User: A phenylalanine on a helix of the Herbaspirillum head-tail joining protein sits where two loops of my nanobody meet, in a site that mixes hydrophobic and acidic side chains.

The target is: MKLAEDLTTFFRDFGENAHWQPSTGGQALDVLVIFDNPDDLVLGDQLLVQNTSTIMYVTGSLPGLAEEEVLTINGVQWRVQQPPKAVEDGKLTVAQIIEA

The starting nanobody is: QVQLQESGGGLVQAGGSLRLSCAASGRLSRFLGFGWYRQAPGKEREFVATIFGNFITRYADSVKGRFTISRDNAKNTVYLQMNSLKPEDTAVYYCAASSRPRLVDDTLAMEEPYWGQGTQVTVSS

Predicted structure:
């Protein structure tokens, strides 16, 4: 059970709550995710760099999360842009998100 | 501003051990990951080990089984325990720290990290 305790500590220390009401209905979920929301680089009216926002979570902790699903993080709604992808040998999953 | 200060380097005979430390200070109170890299004379800097959180560790093949990365979050410090040292481990060792998750080939990685100044490790025959 050491890996489960290590994952819990990791997300406790570095995670933020994501609230997800699946579009298909059912029970809403509240899961700690690593939320990365970098600023864009803009010069005047021109967008020079558009950074991608992401969430990273324990694989399986948001079962069925898919493109176009909407989560709430810190009071802001975010929409999943592409199918979530397994990383770290399937231990973690990453999803690209954009403000809804 | 973030500052990283390595310590624990020195001269050691082959087969010996050293423990490197790297303390982080400055505006950031916590870091998602730390890493160790090394650069031998005339060579490019190469990856040695990374730790993300408390348990996501990765090692270069050349050091697996001999080196162990660890961290103490209360001290904002990362360690590298180096055992069974060989002359080819001779290099300047650099600490790296990151506050944001980055992925390279579906693996957590140090992209554009903060860097320390380096500490010399010399392993004599």
């Amino acid at each position: 059970m050491k890996l489960a305790e290590d994952l819990t500590t990791f997300f406790r220390d570095f995670g933020e709550n994501a609230h997800w009401q699946p579009s298909t209905g059912g029970q809403a979920l509240d899961v700690l995710v690593i939320f990365d929301n970098p600023d864009d680089l803009v010069l005047g009216d021109q967008l020079l760099v558009q950074n991608t926002s992401t969430i990273m979570y324990v694989t399986g902790s948001l079962p069925g999360l898919a493109e176009e699903e909407v989560l709430t993080i810190n009071g802001v709604q975010w929409r999943v842009q592409q199918p979530p992808k397994a990383v770290e040998d399937g231990k973690l999953t990453v999803a690209q998100i954009i403000e809804a | 501003q973030v500052q990283l200060q390595e310590s624990g380097g020195g001269l050691v005979q082959a087969g010996g051990s050293l423990r490197l430390s790297c303390a982080a200070s400055g505006r950031l109170s916590r870091f998602l990951g730390f890493g160790w890299y090394r650069q031998a004379p005339g060579k490019e800097r190469e990856f040695v080990a990374t730790i993300f959180g408390n348990f996501i560790t990765r090692y270069a093949d050349s050091v697996k089984g001999r080196f162990t990365i660890s961290r103490d979050n209360a001290k904002n410090t990362v360690y590298l325990q180096m055992n069974s040292l060989k002359p080819e481990d001779t290099a300047v060792y650099y600490c790296a720290a990151s506050s944001r998750p980055r992925l390279v080939d579906d693996t957590l990685a140090m992209e554009e990290p903060y860097w320390g100044q380096g500490t010399q490790v010399t392993v004599s025959s």

With each chain numbered sequentially, not by an antibody scheme, what does the binder mutation R30K do?

Model: Every structure and outcome I describe is predicted, and none is measured. R30K leaves computed binding about level. In CDR1, lysine keeps arginine's hydrogen bond to the backbone of target D13 and its contact with target F14. The parent sequence, meaning the best design so far, stays the same.

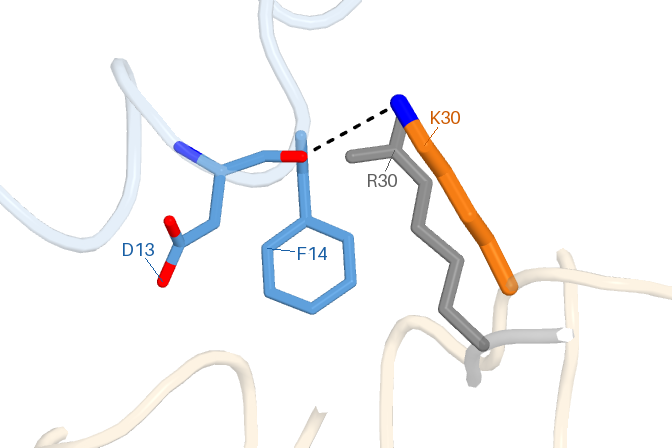
R30K near target D13 and F14, with the old side chain gray, the new one orange and target residues blue. Dashes in these pictures mark polar contacts in a single prediction; only those that persist from model to model count as bonds in the text.

User: What about G53N?

Model: It is predicted to diminish binding sharply. G53 in CDR2 only grazes target F10 and F14, and the variant has no reliable docked position. Asparagine may fit poorly beside those rings.

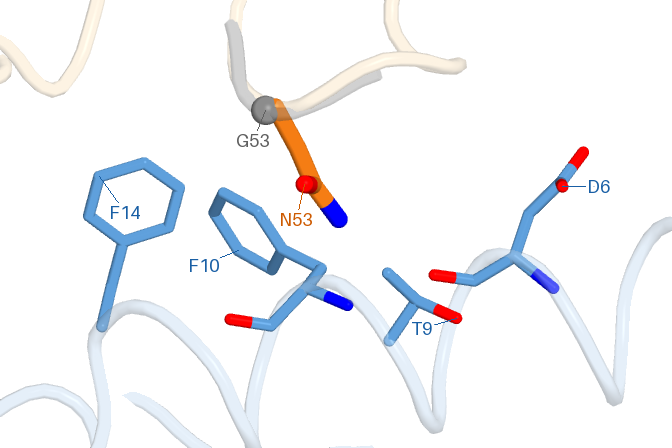
G53N laid onto the parent's pose, beside target D6, T9, F10 and F14.

User: How does R100M fare?

Model: Computed binding goes far down. R100 in CDR3 lies against target D36 and P38 and forms a salt bridge with D36. The variant cannot be placed with confidence, but methionine is uncharged, so losing that bridge is a likely cause.

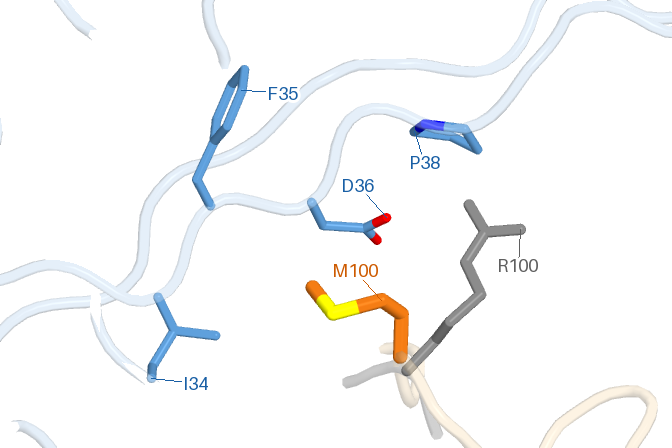
R100M with target I34, F35, D36 and P38.

User: And F55S?

Model: That is expected to hurt. F55 in CDR2 rests on the target's helical residues D6, L7 and F10. The variant's pose is uncertain, though a small polar serine probably covers this surface poorly.

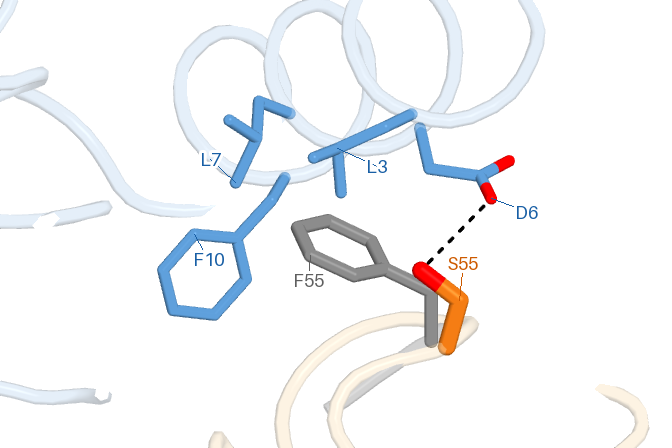
F55S beside target L3, D6, L7 and F10.

User: What happens with N54D+F55Q+R100M?

Model: The set is predicted to be severely damaging, and no dependable complex emerges. N54 in CDR2 only brushes target T9 and D13, whereas F55 covers the helix and R100 pairs with target D36. R100M already costs a lot alone, so the share of the other two is unclear.

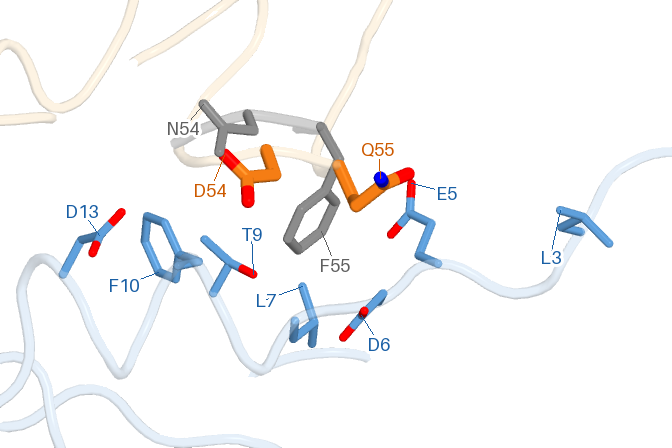
N54D and F55Q near target D6, L7, T9, F10 and D13.

User: What does R30I do?

Model: Computed binding goes down, with no settled pose to inspect. Arginine and lysine both reach the backbone of target D13, which suggests that a long hydrogen-bond donor suits this spot better than a branched hydrophobe.

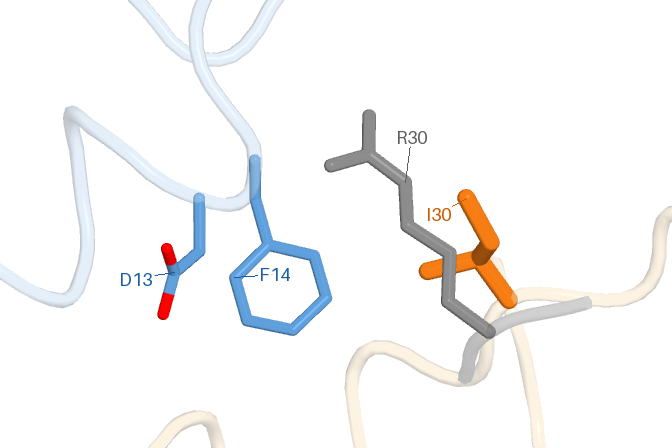
R30I overlaid on the parent's pose, near target D13 and F14.

User: How about L32K+I56K+L108V?

Model: This is expected to hurt badly. In the parent, L32 in CDR1 touches target F10 and F14, I56 in CDR2 touches F10, and L108 in CDR3 meets target M56 and E88. The variant's placement is unresolved. Burying lysines against aromatic rings could be costly, but no mutation can be singled out.

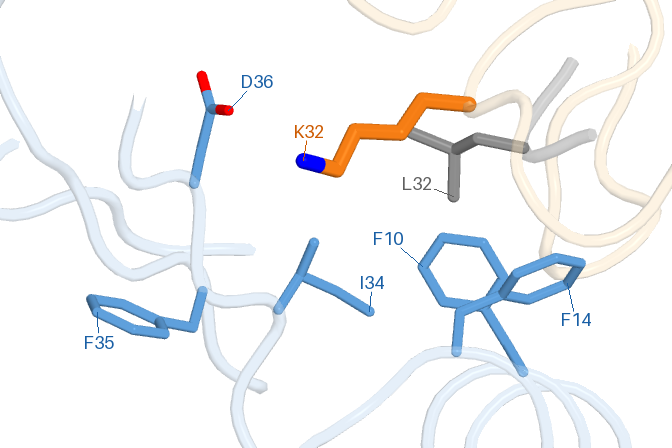
L32K superimposed on the parent's pose, with target F10, F14 and I34.

User: What is the prediction for P101F?

Model: It is predicted to boost binding greatly. Proline in CDR3 contacts target I34 and D36, and phenylalanine keeps both while reaching T54 and M56, plausibly covering more of the target's strands. Elsewhere, binder R30 trades target F14 for packing and a salt bridge with D13, and binder I56 picks up target E88. This variant replaces the start as the parent sequence.

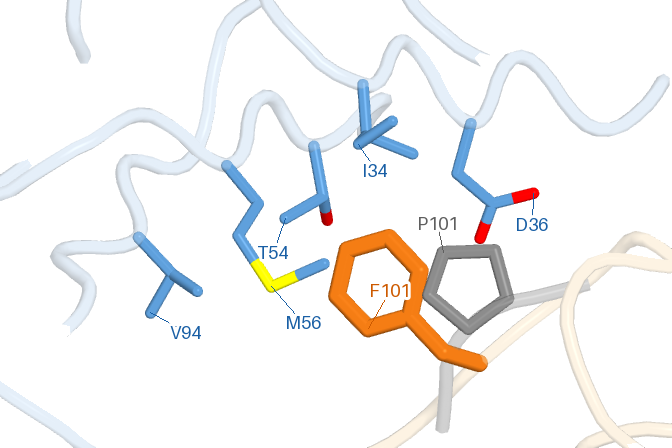
P101F among target I34, D36, T54, M56 and V94.

User: From there, what about F101I?

Model: Computed binding drops steeply. The ring spans target I34, D36, T54 and M56, while isoleucine yields no trustworthy pose. Hydrophobicity alone seems insufficient without the ring's reach and flat face.

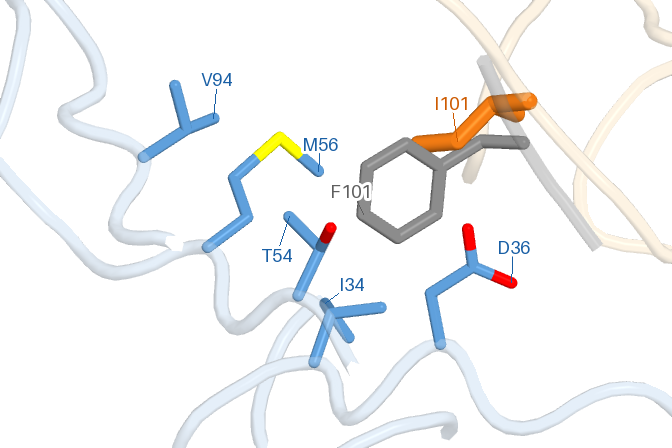
F101I with target I34, D36, T54 and M56.

User: And R100K?

Model: It is predicted to diminish binding. Lysine hardly reaches target D36, losing the salt bridge and the P38 contact, and binder E111 now lies near the like-charged D36. Arginine's length and broad charged tip apparently matter beyond the charge itself.

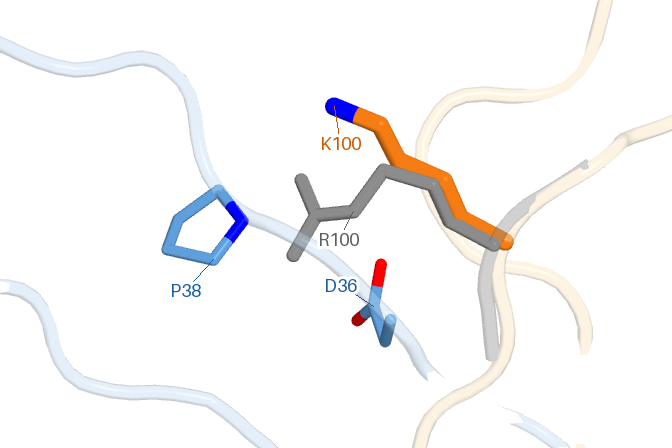
R100K beside target D36 and P38.

User: How does R30V+F31G+R58K compare?

Model: The combination is expected to hurt. Valine gives up R30's hydrogen bond and salt bridge to target D13 and merely skims F14, as binder position 31 does before and after. K58 in CDR2 gains a salt bridge to target E88, which seemingly cannot offset the rest.

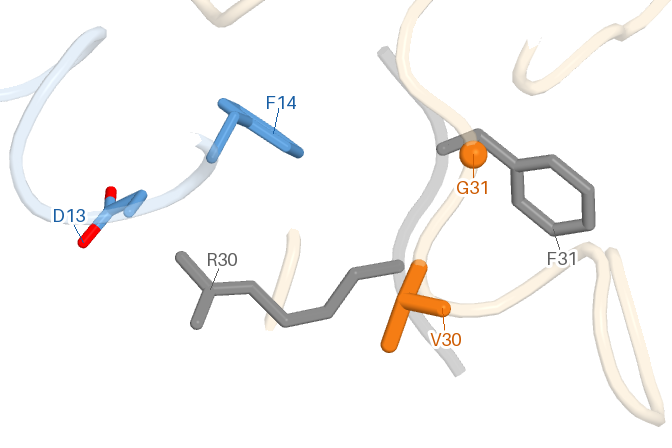
R30V and F31G near target D13 and F14.

User: What about F55I+R100N+L108I?

Model: Computed binding falls a long way. I55 keeps target D6 and L7 but loses L3 and F10, N100 touches target D36 without a salt bridge, and I108 lacks the backbone hydrogen bond to target E88. Binder D106 also loses its backbone bond to E88, and binder E111 approaches D36. The cost may be spread over several of these changes.

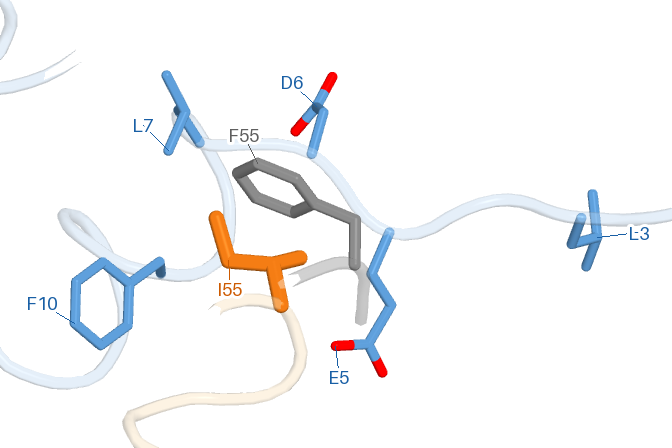
F55I with target L3, D6, L7 and F10.

User: What does T107R do?

Model: It is expected to help. Threonine in CDR3 scarcely meets target E88, while arginine forms salt bridges with both E88 and D89. A long positive side chain appears to complement this acidic loop. T107R joins P101F in the parent sequence.

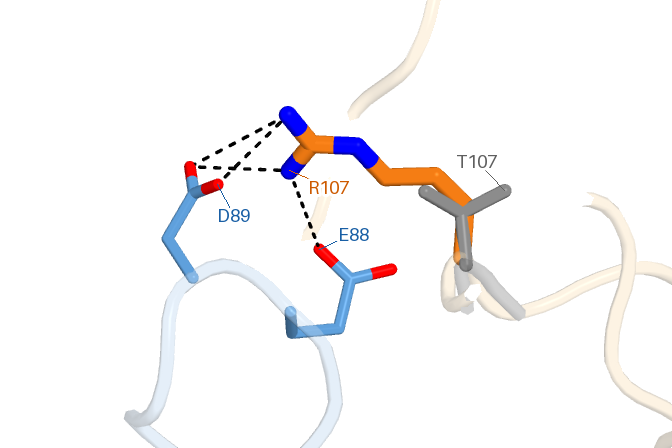
T107R beside target E88 and D89.

User: And F55L?

Model: It is predicted to be tolerated, with binding about unchanged. Phenylalanine touches target L3, D6, L7 and F10, and leucine touches only D6, so the contacts do not explain the even result. The parent sequence keeps F55.

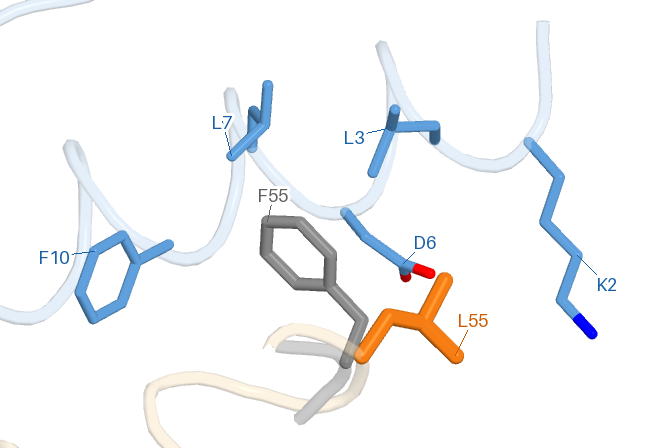
F55L near target L3, D6, L7 and F10.

User: How does F101G fare?

Model: It is predicted to be very damaging, and the binder finds no clear position. Glycine has no side chain to lay over target I34, D36, T54 and M56, and it may also loosen CDR3.

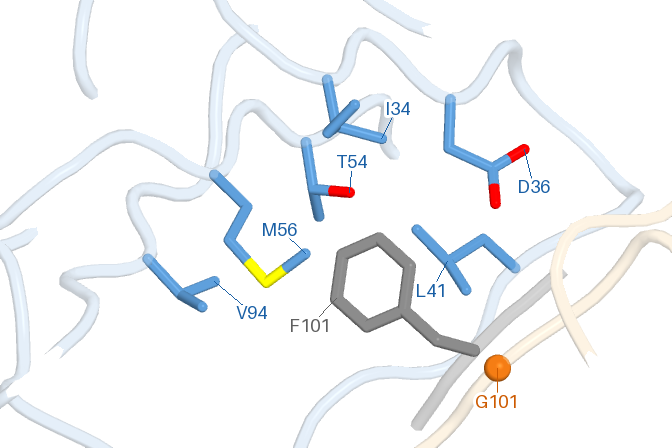
F101G among target I34, D36, T54 and M56.

User: What happens with R30G+L32I+G53L?

Model: Computed binding goes down heavily. G30 loses target D13, and I32 meets target M56 in place of F10, F14 and I34. L53 gains target F10 and L92, and binder N54 also reaches F10. Meanwhile, binder F55, F101 and D106 lose target F10, I34 and V87, respectively. This looks like a shifted interface, though the responsible mutation is not isolated.

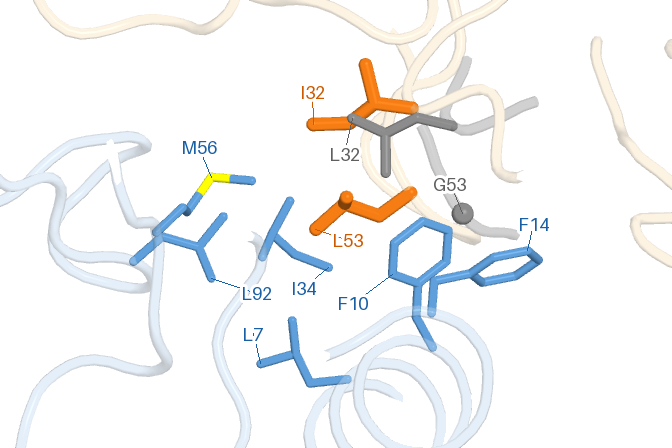
L32I and G53L with target F10, F14, I34, M56 and L92.

User: What about F55V+R58N+L103V?

Model: Together they are predicted to be advantageous. V55 drops target L3 but keeps D6, L7 and F10. N58 hydrogen-bonds to target E88, where arginine had no steady contact, and V103 in CDR3 retains target V87 and V94. Binder F52 and I56 gain target F10 and L92, respectively, while binder D106 loses V87. Smaller side chains may let the loops settle differently, but the credit belongs to the set, which enters the parent sequence.

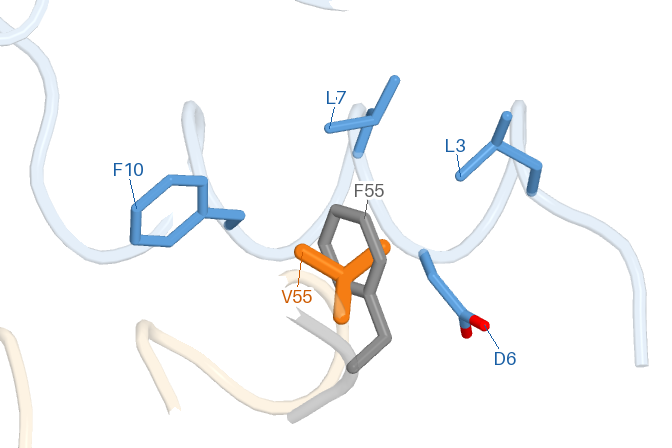
F55V beside target L3, D6, L7 and F10.

User: Which design comes out best overall?

Model: The one carrying F55V+R58N+P101F+L103V+T107R. Its predicted binding is far above the start's, and its interface is modelled with confidence.

Its sequence is: QVQLQESGGGLVQAGGSLRLSCAASGRLSRFLGFGWYRQAPGKEREFVATIFGNVITNYADSVKGRFTISRDNAKNTVYLQMNSLKPEDTAVYYCAASSRFRVVDDRLAMEEPYWGQGTQVTVSS

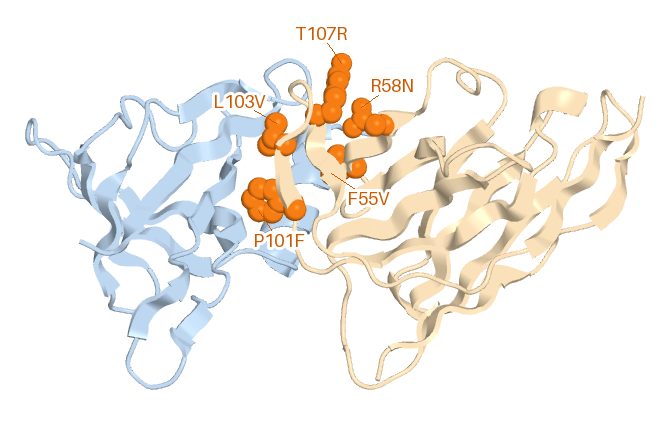
The whole final complex, with the target pale blue, the binder pale orange and side chains that differ from the start as orange spheres.

User: So what does this target want from a binder?

Model: In CDR3, the predictions favor arginine at 100 to pair with target D36, phenylalanine at 101 to cover target I34, T54 and M56, and arginine at 107 for target E88 and D89. Single mutations support each of these. The best model also has a hydrophobe at 103 on target V87 and V94, D106 paired with target K85, and backbone hydrogen bonds from D106 and L108 to target E88.

Around target F10 and F14, the favored design has nonpolar L32, F52 and I56, with glycine at 53. Position 55 accepts phenylalanine or leucine, and valine appears in a favorable set with N58 and V103. Position 30 does better with arginine or lysine than with isoleucine, although its bond to target D13 is absent from the best model.

The predictions argue against replacing R100, even with lysine, and against isoleucine or glycine at 101, asparagine at 53 and serine at 55. Lysines facing the target's phenylalanines also look unfavorable, though that evidence comes only from a combined variant.